The target is a MoaD/ThiS family protein from a Thorarchaeota archaeon, with the sequence: MTARVRIRVKLYATLKRFAPPGVGLGEAFTLELEEGTIGEAIGRLGIPDDDVSIVMVNGVQVRDRNHVLNGGDLLVMFPPIGGGAGAY

The starting design is a 91-residue minibinder: MKEENKMTKKQLAQVIANALEDIVEEYESELSPEEVKEIKKVTEKILKEGIFTKKLIKKLFRLGKRLQKRFGYFSDSELNAIKQLEEILNQ

Modelled complex:
Amino acid sequence: MTARVRIRVKLYATLKRFAPPGVGLGEAFTLELEEGTIGEAIGRLGIPDDDVSIVMVNGVQVRDRNHVLNGGDLLVMFPPIGGGAGAY
Amino acid sequence: MKEENKMTKKQLAQVIANALEDIVEEYESELSPEEVKEIKKVTEKILKEGIFTKKLIKKLFRLGKRLQKRFGYFSDSELNAIKQLEEILNQ
């Protein structure tokens, strides 16, 4: 028995490439989850875990990828500092 | 505020710096070249060079408040980061 969880997601910097087409700068988009965890959200968006540094839920940092989100939550994610190997 | 939810000064600066770079990209036509250069100088030192001096962080904070007042587009995440950074800087 699973109820789908419908959240809003906002991605920053290089993470924006994982957002659906048509999402503007500063805009959140809707994502439906089955388990409702932050880890599920990251996985469904296709974001490598090493590309996510800071995760915030409703303006508060959450480090636990097993944190269960509620419907209507705003999930905001930021990439690591430095952007990878030197060329970027 | 619980310790698990607390962000470090470095993390707060990262959040604010990322938000400022997105604002510059979105609103470049509404910013003078001098403003863009000022903002980019601060954000690049933080995001590309990993520099977190107190003077640089104070400059980042002032830029964040100024741009929020002008454009009003920061989410709760950025507003919370600005508030937390203000608390740290006032110690």

The site spans the target's strand residues Y12, I54, M56 and F78, the helical K16, and loop residues that include L25, G59, Q61, R63 and I81. The binder lays helix 1 across this surface, flanked by its N-terminal loop, the end of helix 2 and the start of helix 4. All structures and binding effects here are model predictions, and experiments might show otherwise.

The first design, E3D+M7L, appears in the predictions to impair binding. Binder position 3 has no stable contact with either acid, and L7 lies against the target's M56 and Q61 just as methionine does. The binder's K6 loses its backbone hydrogen bond to target R63, but the contacts otherwise explain little.

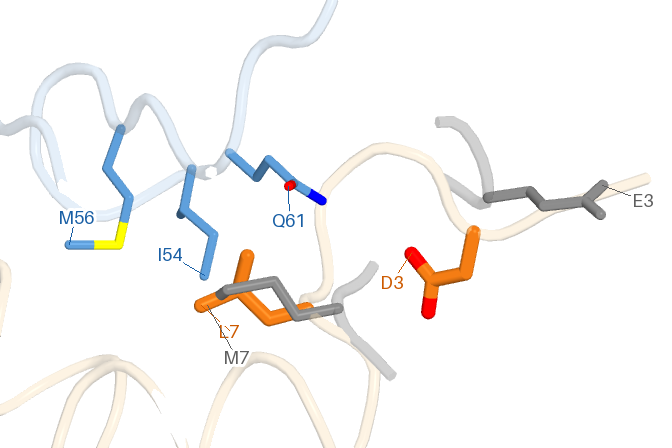
M7L and E3D near target I54, M56 and Q61, with old side chains in gray, new ones in orange and target residues in blue. Only one of the repeated predictions is pictured each time, with dashes for its possible hydrogen bonds; the description keeps to bonds found in a majority of the models.

With Q14K+E26Q, the predicted grip on the target loosens sharply, and no reliable pose emerges. In the running best, helix 1 rests Q14 on the target's I54 and I81, with a hydrogen bond to the P79 backbone, while E26 touches target L25. A charged lysine may be poorly suited to lying between two isoleucines.

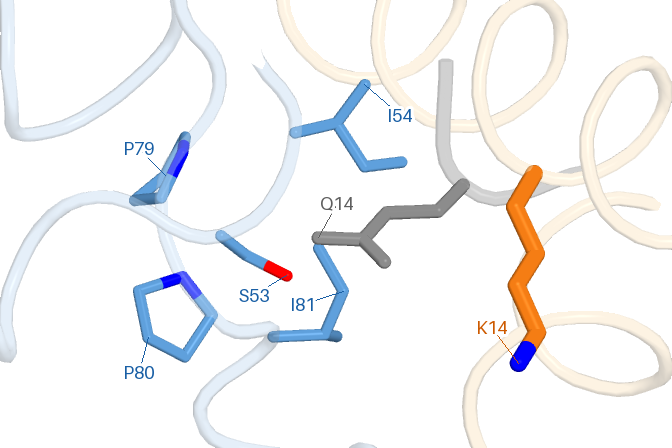
Q14K with target I54, P79 and I81.

The Q11N+D22F variant will presumably bind far more weakly than the running best, and it cannot be placed with confidence. Binder Q11 normally contacts target I54 and hydrogen-bonds to Q61, while D22 meets target Y12 and pairs with K16. Asparagine shortens the first side chain and phenylalanine removes the charge of the second, so either could be responsible.

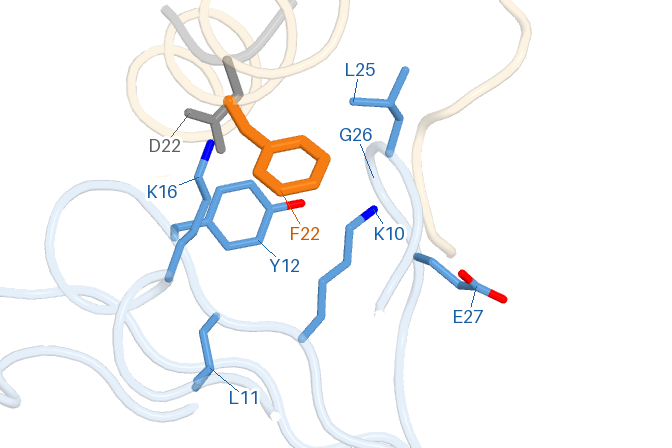
D22F with target K10, Y12, K16 and L25.

Compared with the running best, E3I+N18R is predicted to be much weaker, and its pose is uncertain. Binder E3 has no steady contact to lose, whereas N18 sits against the target's Y12 and F78. Suspicion therefore falls on the long, charged arginine, which may not fit that aromatic surface.

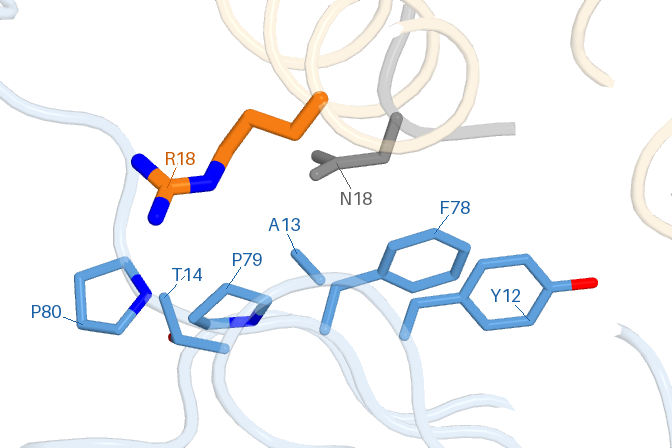
N18R with target Y12, A13, F78 and P79.

K6Y+A19M can be thought of as neutral for predicted binding. In the binder's N-terminal loop, Y6 only grazes target Q61 and R63, without the backbone hydrogen bond that K6 makes to R63. On helix 1, M19 packs against target Y12, which alanine scarcely reaches. The effects may cancel or both be small, and the starting design remains the running best.

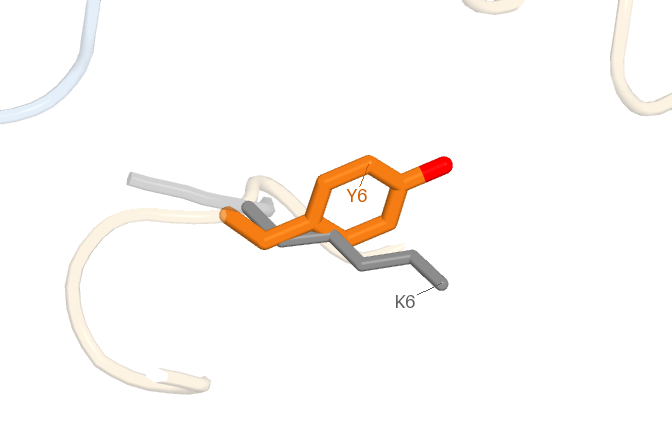
K6Y, with no target residue close enough to be drawn.

Against the running best, S77W+N80Q likely loses by a wide margin in predicted binding, with no dependable pose. Both positions lie in binder helix 4, where S77 sits against target M56 and N80 hydrogen-bonds to the backbone of target G59. Tryptophan may be too bulky for so close an approach, and glutamine may misplace the amide.

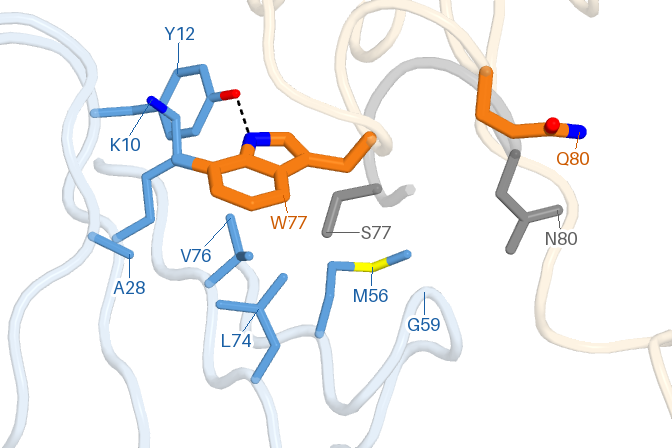
S77W and N80Q with target M56, G59, L74 and V76.

Q14I+N18F appears to improve modelled binding. Binder I14 gives up the hydrogen bond to target P79, but keeps I54 and I81 and adds Y88. F18 retains asparagine's contacts with target Y12 and F78 and extends to A13, P79 and I81. Replacing two amides with nonpolar side chains plausibly buries this hydrophobic patch more fully, although K6 loses its backbone bond to target R63. Both substitutions are carried forward.

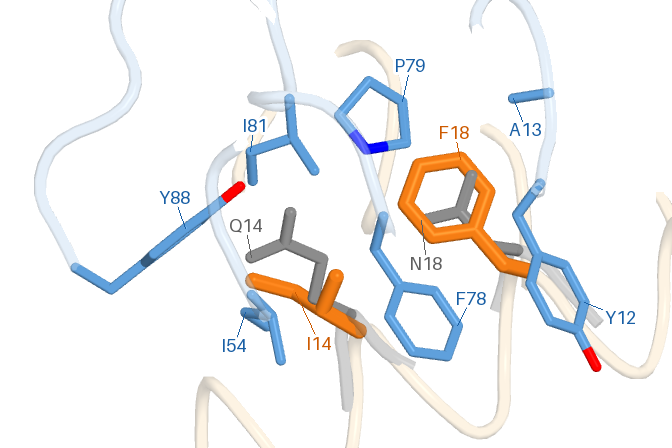
N18F and Q14I with target Y12, I54, F78, P79 and I81.

The computed grip of the F18N+E78Y variant loosens. Restoring asparagine shrinks the footprint of binder position 18 to target Y12 and F78. In helix 4, tyrosine finds no stable partner, whereas E78 both touches and hydrogen-bonds to target Y12. Binder E25 also loses contact with target L25, so the cost may be spread over several positions.

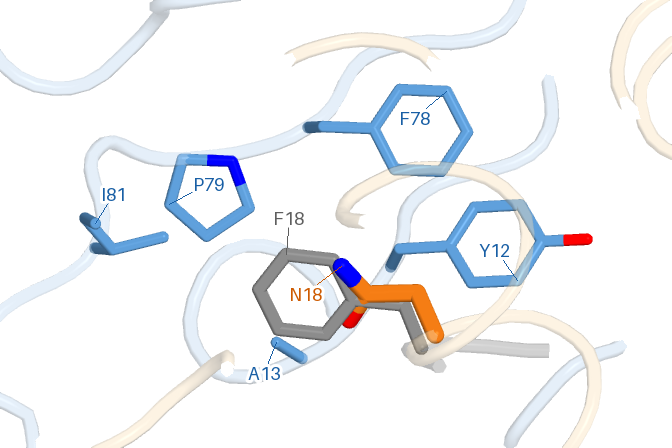
F18N with target Y12, A13, F78, P79 and I81.

Q11F+G50V is expected to bind much more weakly than the running best. Binder F11 lies against target I54 and Q61, but cannot make glutamine's hydrogen bond to Q61 and no longer touches Y88. The loop residue V50 packs against target I81, which glycine only brushes. Meanwhile, binder E4 and N5 lose their backbone bonds to target R63 and Q61, suggesting that the added bulk unsettles the N-terminal loop.

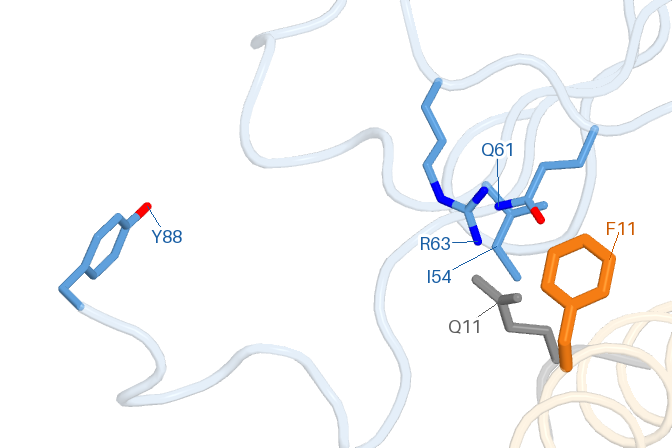
Q11F with target I54, Q61, R63 and Y88.

Set beside the running best, F18A+Y73H is far weaker in the predictions. Binder A18 still touches target Y12 and F78, but its methyl group falls short of A13, P79 and I81. In the loop before helix 4, histidine loses the contact that Y73 makes with target G26. Both substitutions remove packing, which probably accounts for the decline.

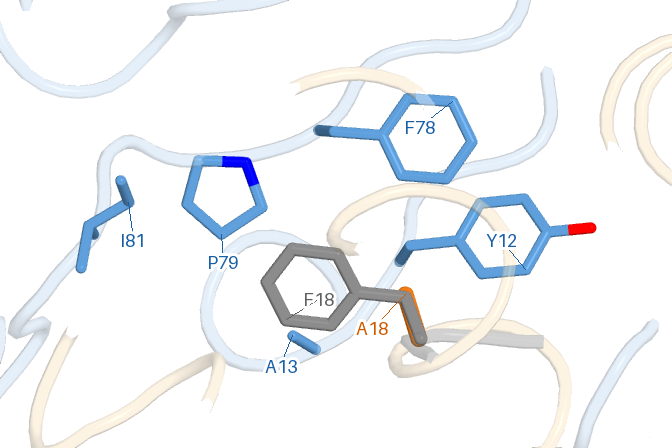
F18A with target Y12, A13, F78, P79 and I81.

F18L+S75G amounts to a large downgrade in predicted binding and yields no trustworthy pose. Leucine keeps binder position 18 hydrophobic but lacks the flat ring that spans the target from Y12 to I81. Binder S75 hardly touches target L74, yet glycine could make its loop more flexible, so leucine cannot take the blame alone.

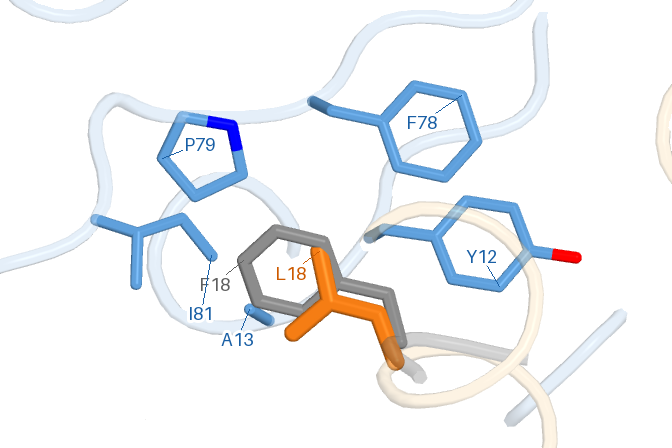
F18L with target Y12, A13, F78, P79 and I81.

Against the running best, D22E+D76S likely wins on predicted binding. Binder position 22 keeps its contact with target Y12, trades a salt bridge to K16 for one to K10, and reaches L25, presumably through its extra methylene. In helix 4, S76 skims target N58 and G59, where aspartate skims only G59. Binder M7 also gains contact with target I54. This design becomes the running best.

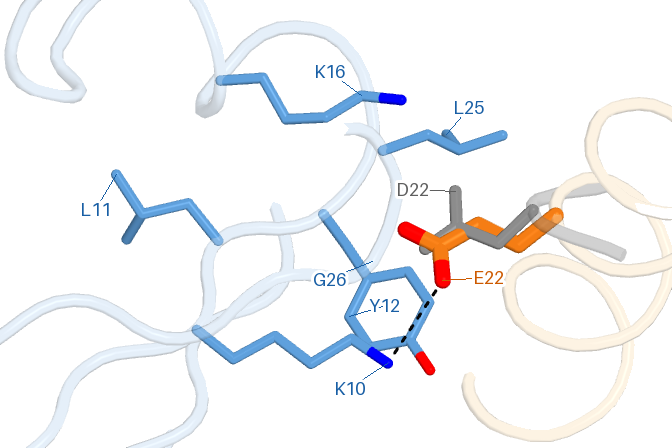
D22E with target K10, Y12, K16 and L25.

E4L+F52N appears to impair predicted binding severely. Binder L4 only brushes target R63, without the backbone hydrogen bond made by E4, and the polar N52 gives up phenylalanine's packing against target I81. Binder Q11 also loses its bonds to target Q61 and R63, and M7 leaves I54. A regained salt bridge from binder E22 to target K16 seemingly cannot offset the damage in these two loops.

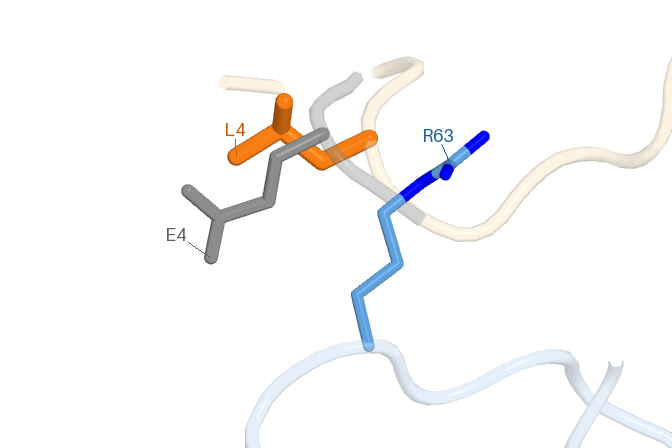
E4L with target R63.

With Q11W+E78D, the modelled grip slackens greatly, and the binder's placement becomes unreliable. In the running best, Q11 rests on target I54 and hydrogen-bonds to Q61 and R63, an arrangement that a bulky indole is unlikely to reproduce. Aspartate preserves the charge of binder E78 but may be too short to bond to target Y12.

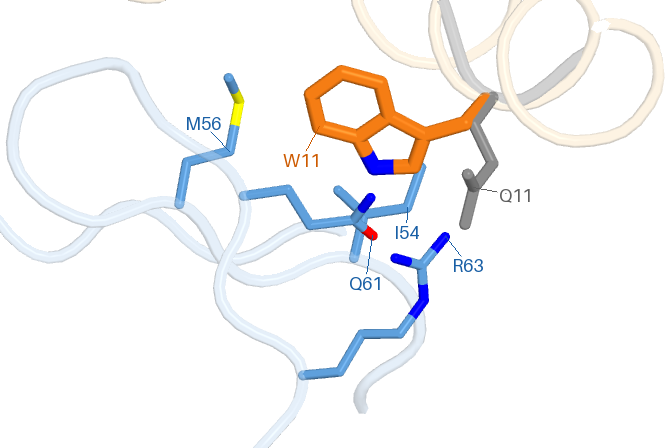
Q11W, laid onto the earlier design's pose, with target I54, M56, Q61 and R63.

The E26V+S75N variant is expected to bind more strongly than the running best. Binder V26 keeps the contact with target L25, probably a better match for leucine than an acid is, and N75 packs against target L74, where serine has no steady contact. Binder E22 now bridges both target lysines, K10 and K16, and touches G26 in place of L25. Binder N5 gains a hydrogen bond to the target's R63 backbone, while M7 leaves I54. Both substitutions are kept.

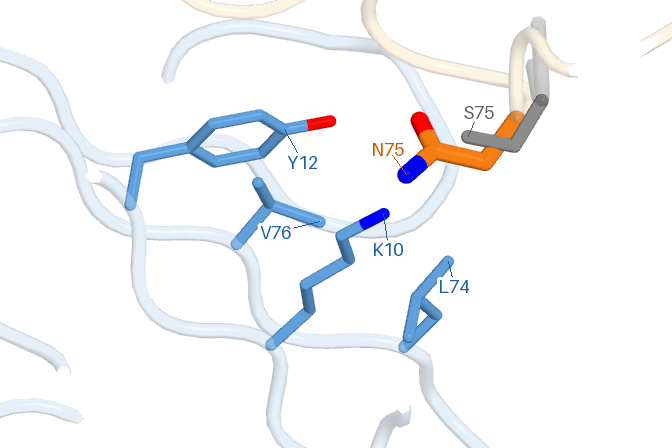
S75N with target K10, Y12, L74 and V76.

Relative to the running best, A19L+E22D is predicted to be far weaker. Binder L19, like alanine, makes only glancing contact with target Y12, and D22 keeps both salt bridges while losing target G26. Helix 4 rearranges its contacts: S77 replaces S76 in bonding to the target's G59 backbone and leaves V76, and E78 pairs with target K10. Binder N5 also loses its bond to target R63. These shifts do not readily explain so large a drop.

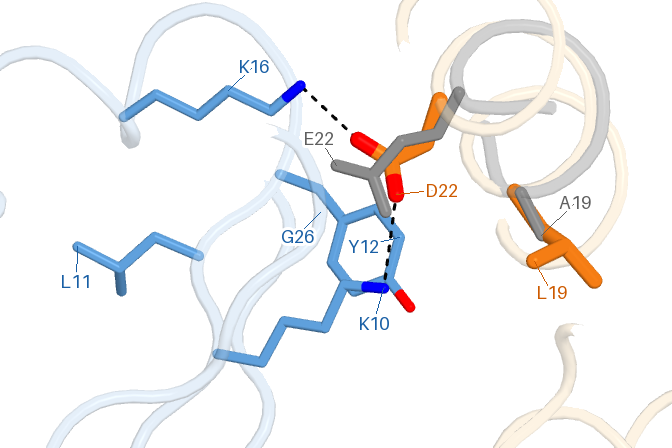
E22D and A19L with target K10, Y12, K16 and G26.

M7R+F18M is best regarded as a major downgrade in computed binding. Binder R7 makes no lasting contact, whereas methionine lies against target M56 and Q61, and the neighbouring E4 and N5 lose their backbone bonds to the target. M18 covers target Y12, F78 and P79 but misses A13 and I81, again suggesting that a ring fills this patch better.

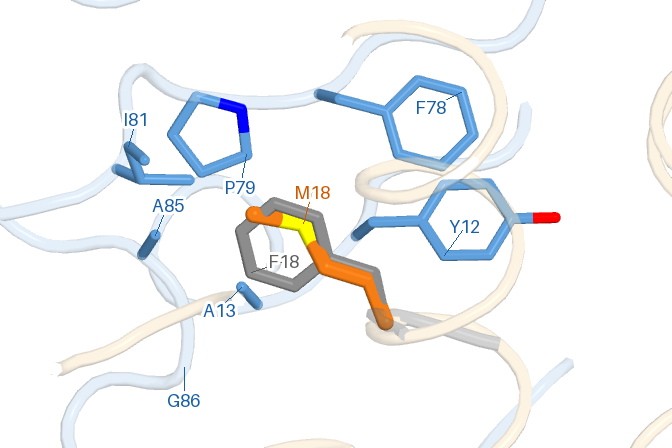
F18M with target Y12, A13, F78, P79 and I81.

The best design overall carries Q14I+N18F+D22E+E26V+S75N+D76S. It has a confidently modelled interface and is predicted to bind far better than the starting design. Its sequence is: MKEENKMTKKQLAIVIAFALEEIVEVYESELSPEEVKEIKKVTEKILKEGIFTKKLIKKLFRLGKRLQKRFGYFNSSELNAIKQLEEILNQ

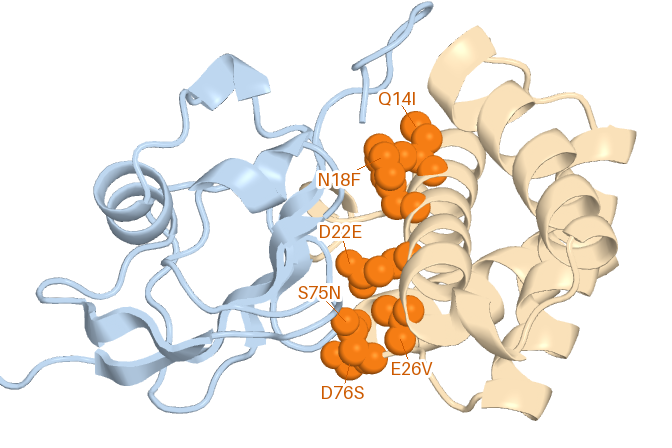
The final complex, with the target in pale blue, the binder in pale orange and side chains that differ from the start as orange spheres.

Because every substitution is tested with a partner, the preferences at single positions remain inferences. The predictions favor a hydrophobic centre on binder helix 1, with phenylalanine at 18 spanning target Y12, A13, F78, P79 and I81, and I14 and V15 covering I54. The binder's M7 and F52 extend this cover over target M56 and I81. Further along helix 1, they favor glutamate at 22, between the target's K10 and K16, and valine at 26, against L25.

Around that centre, the predictions favor polar side chains of the right length: binder Q11 for target Q61, E78 for Y12, N75 beside L74, and S76 and N80 for the G59 backbone, with a small S77 against M56. They also favor an N-terminal loop that keeps its backbone bonds to target Q61 and R63. The changes to avoid, judging by the weaker predicted designs, are positive charge at binder positions 7, 14 and 18, aromatic bulk at 11, 22 and 77, loss of the ring at 18 or 52, and shorter side chains at 11, 22 and 78.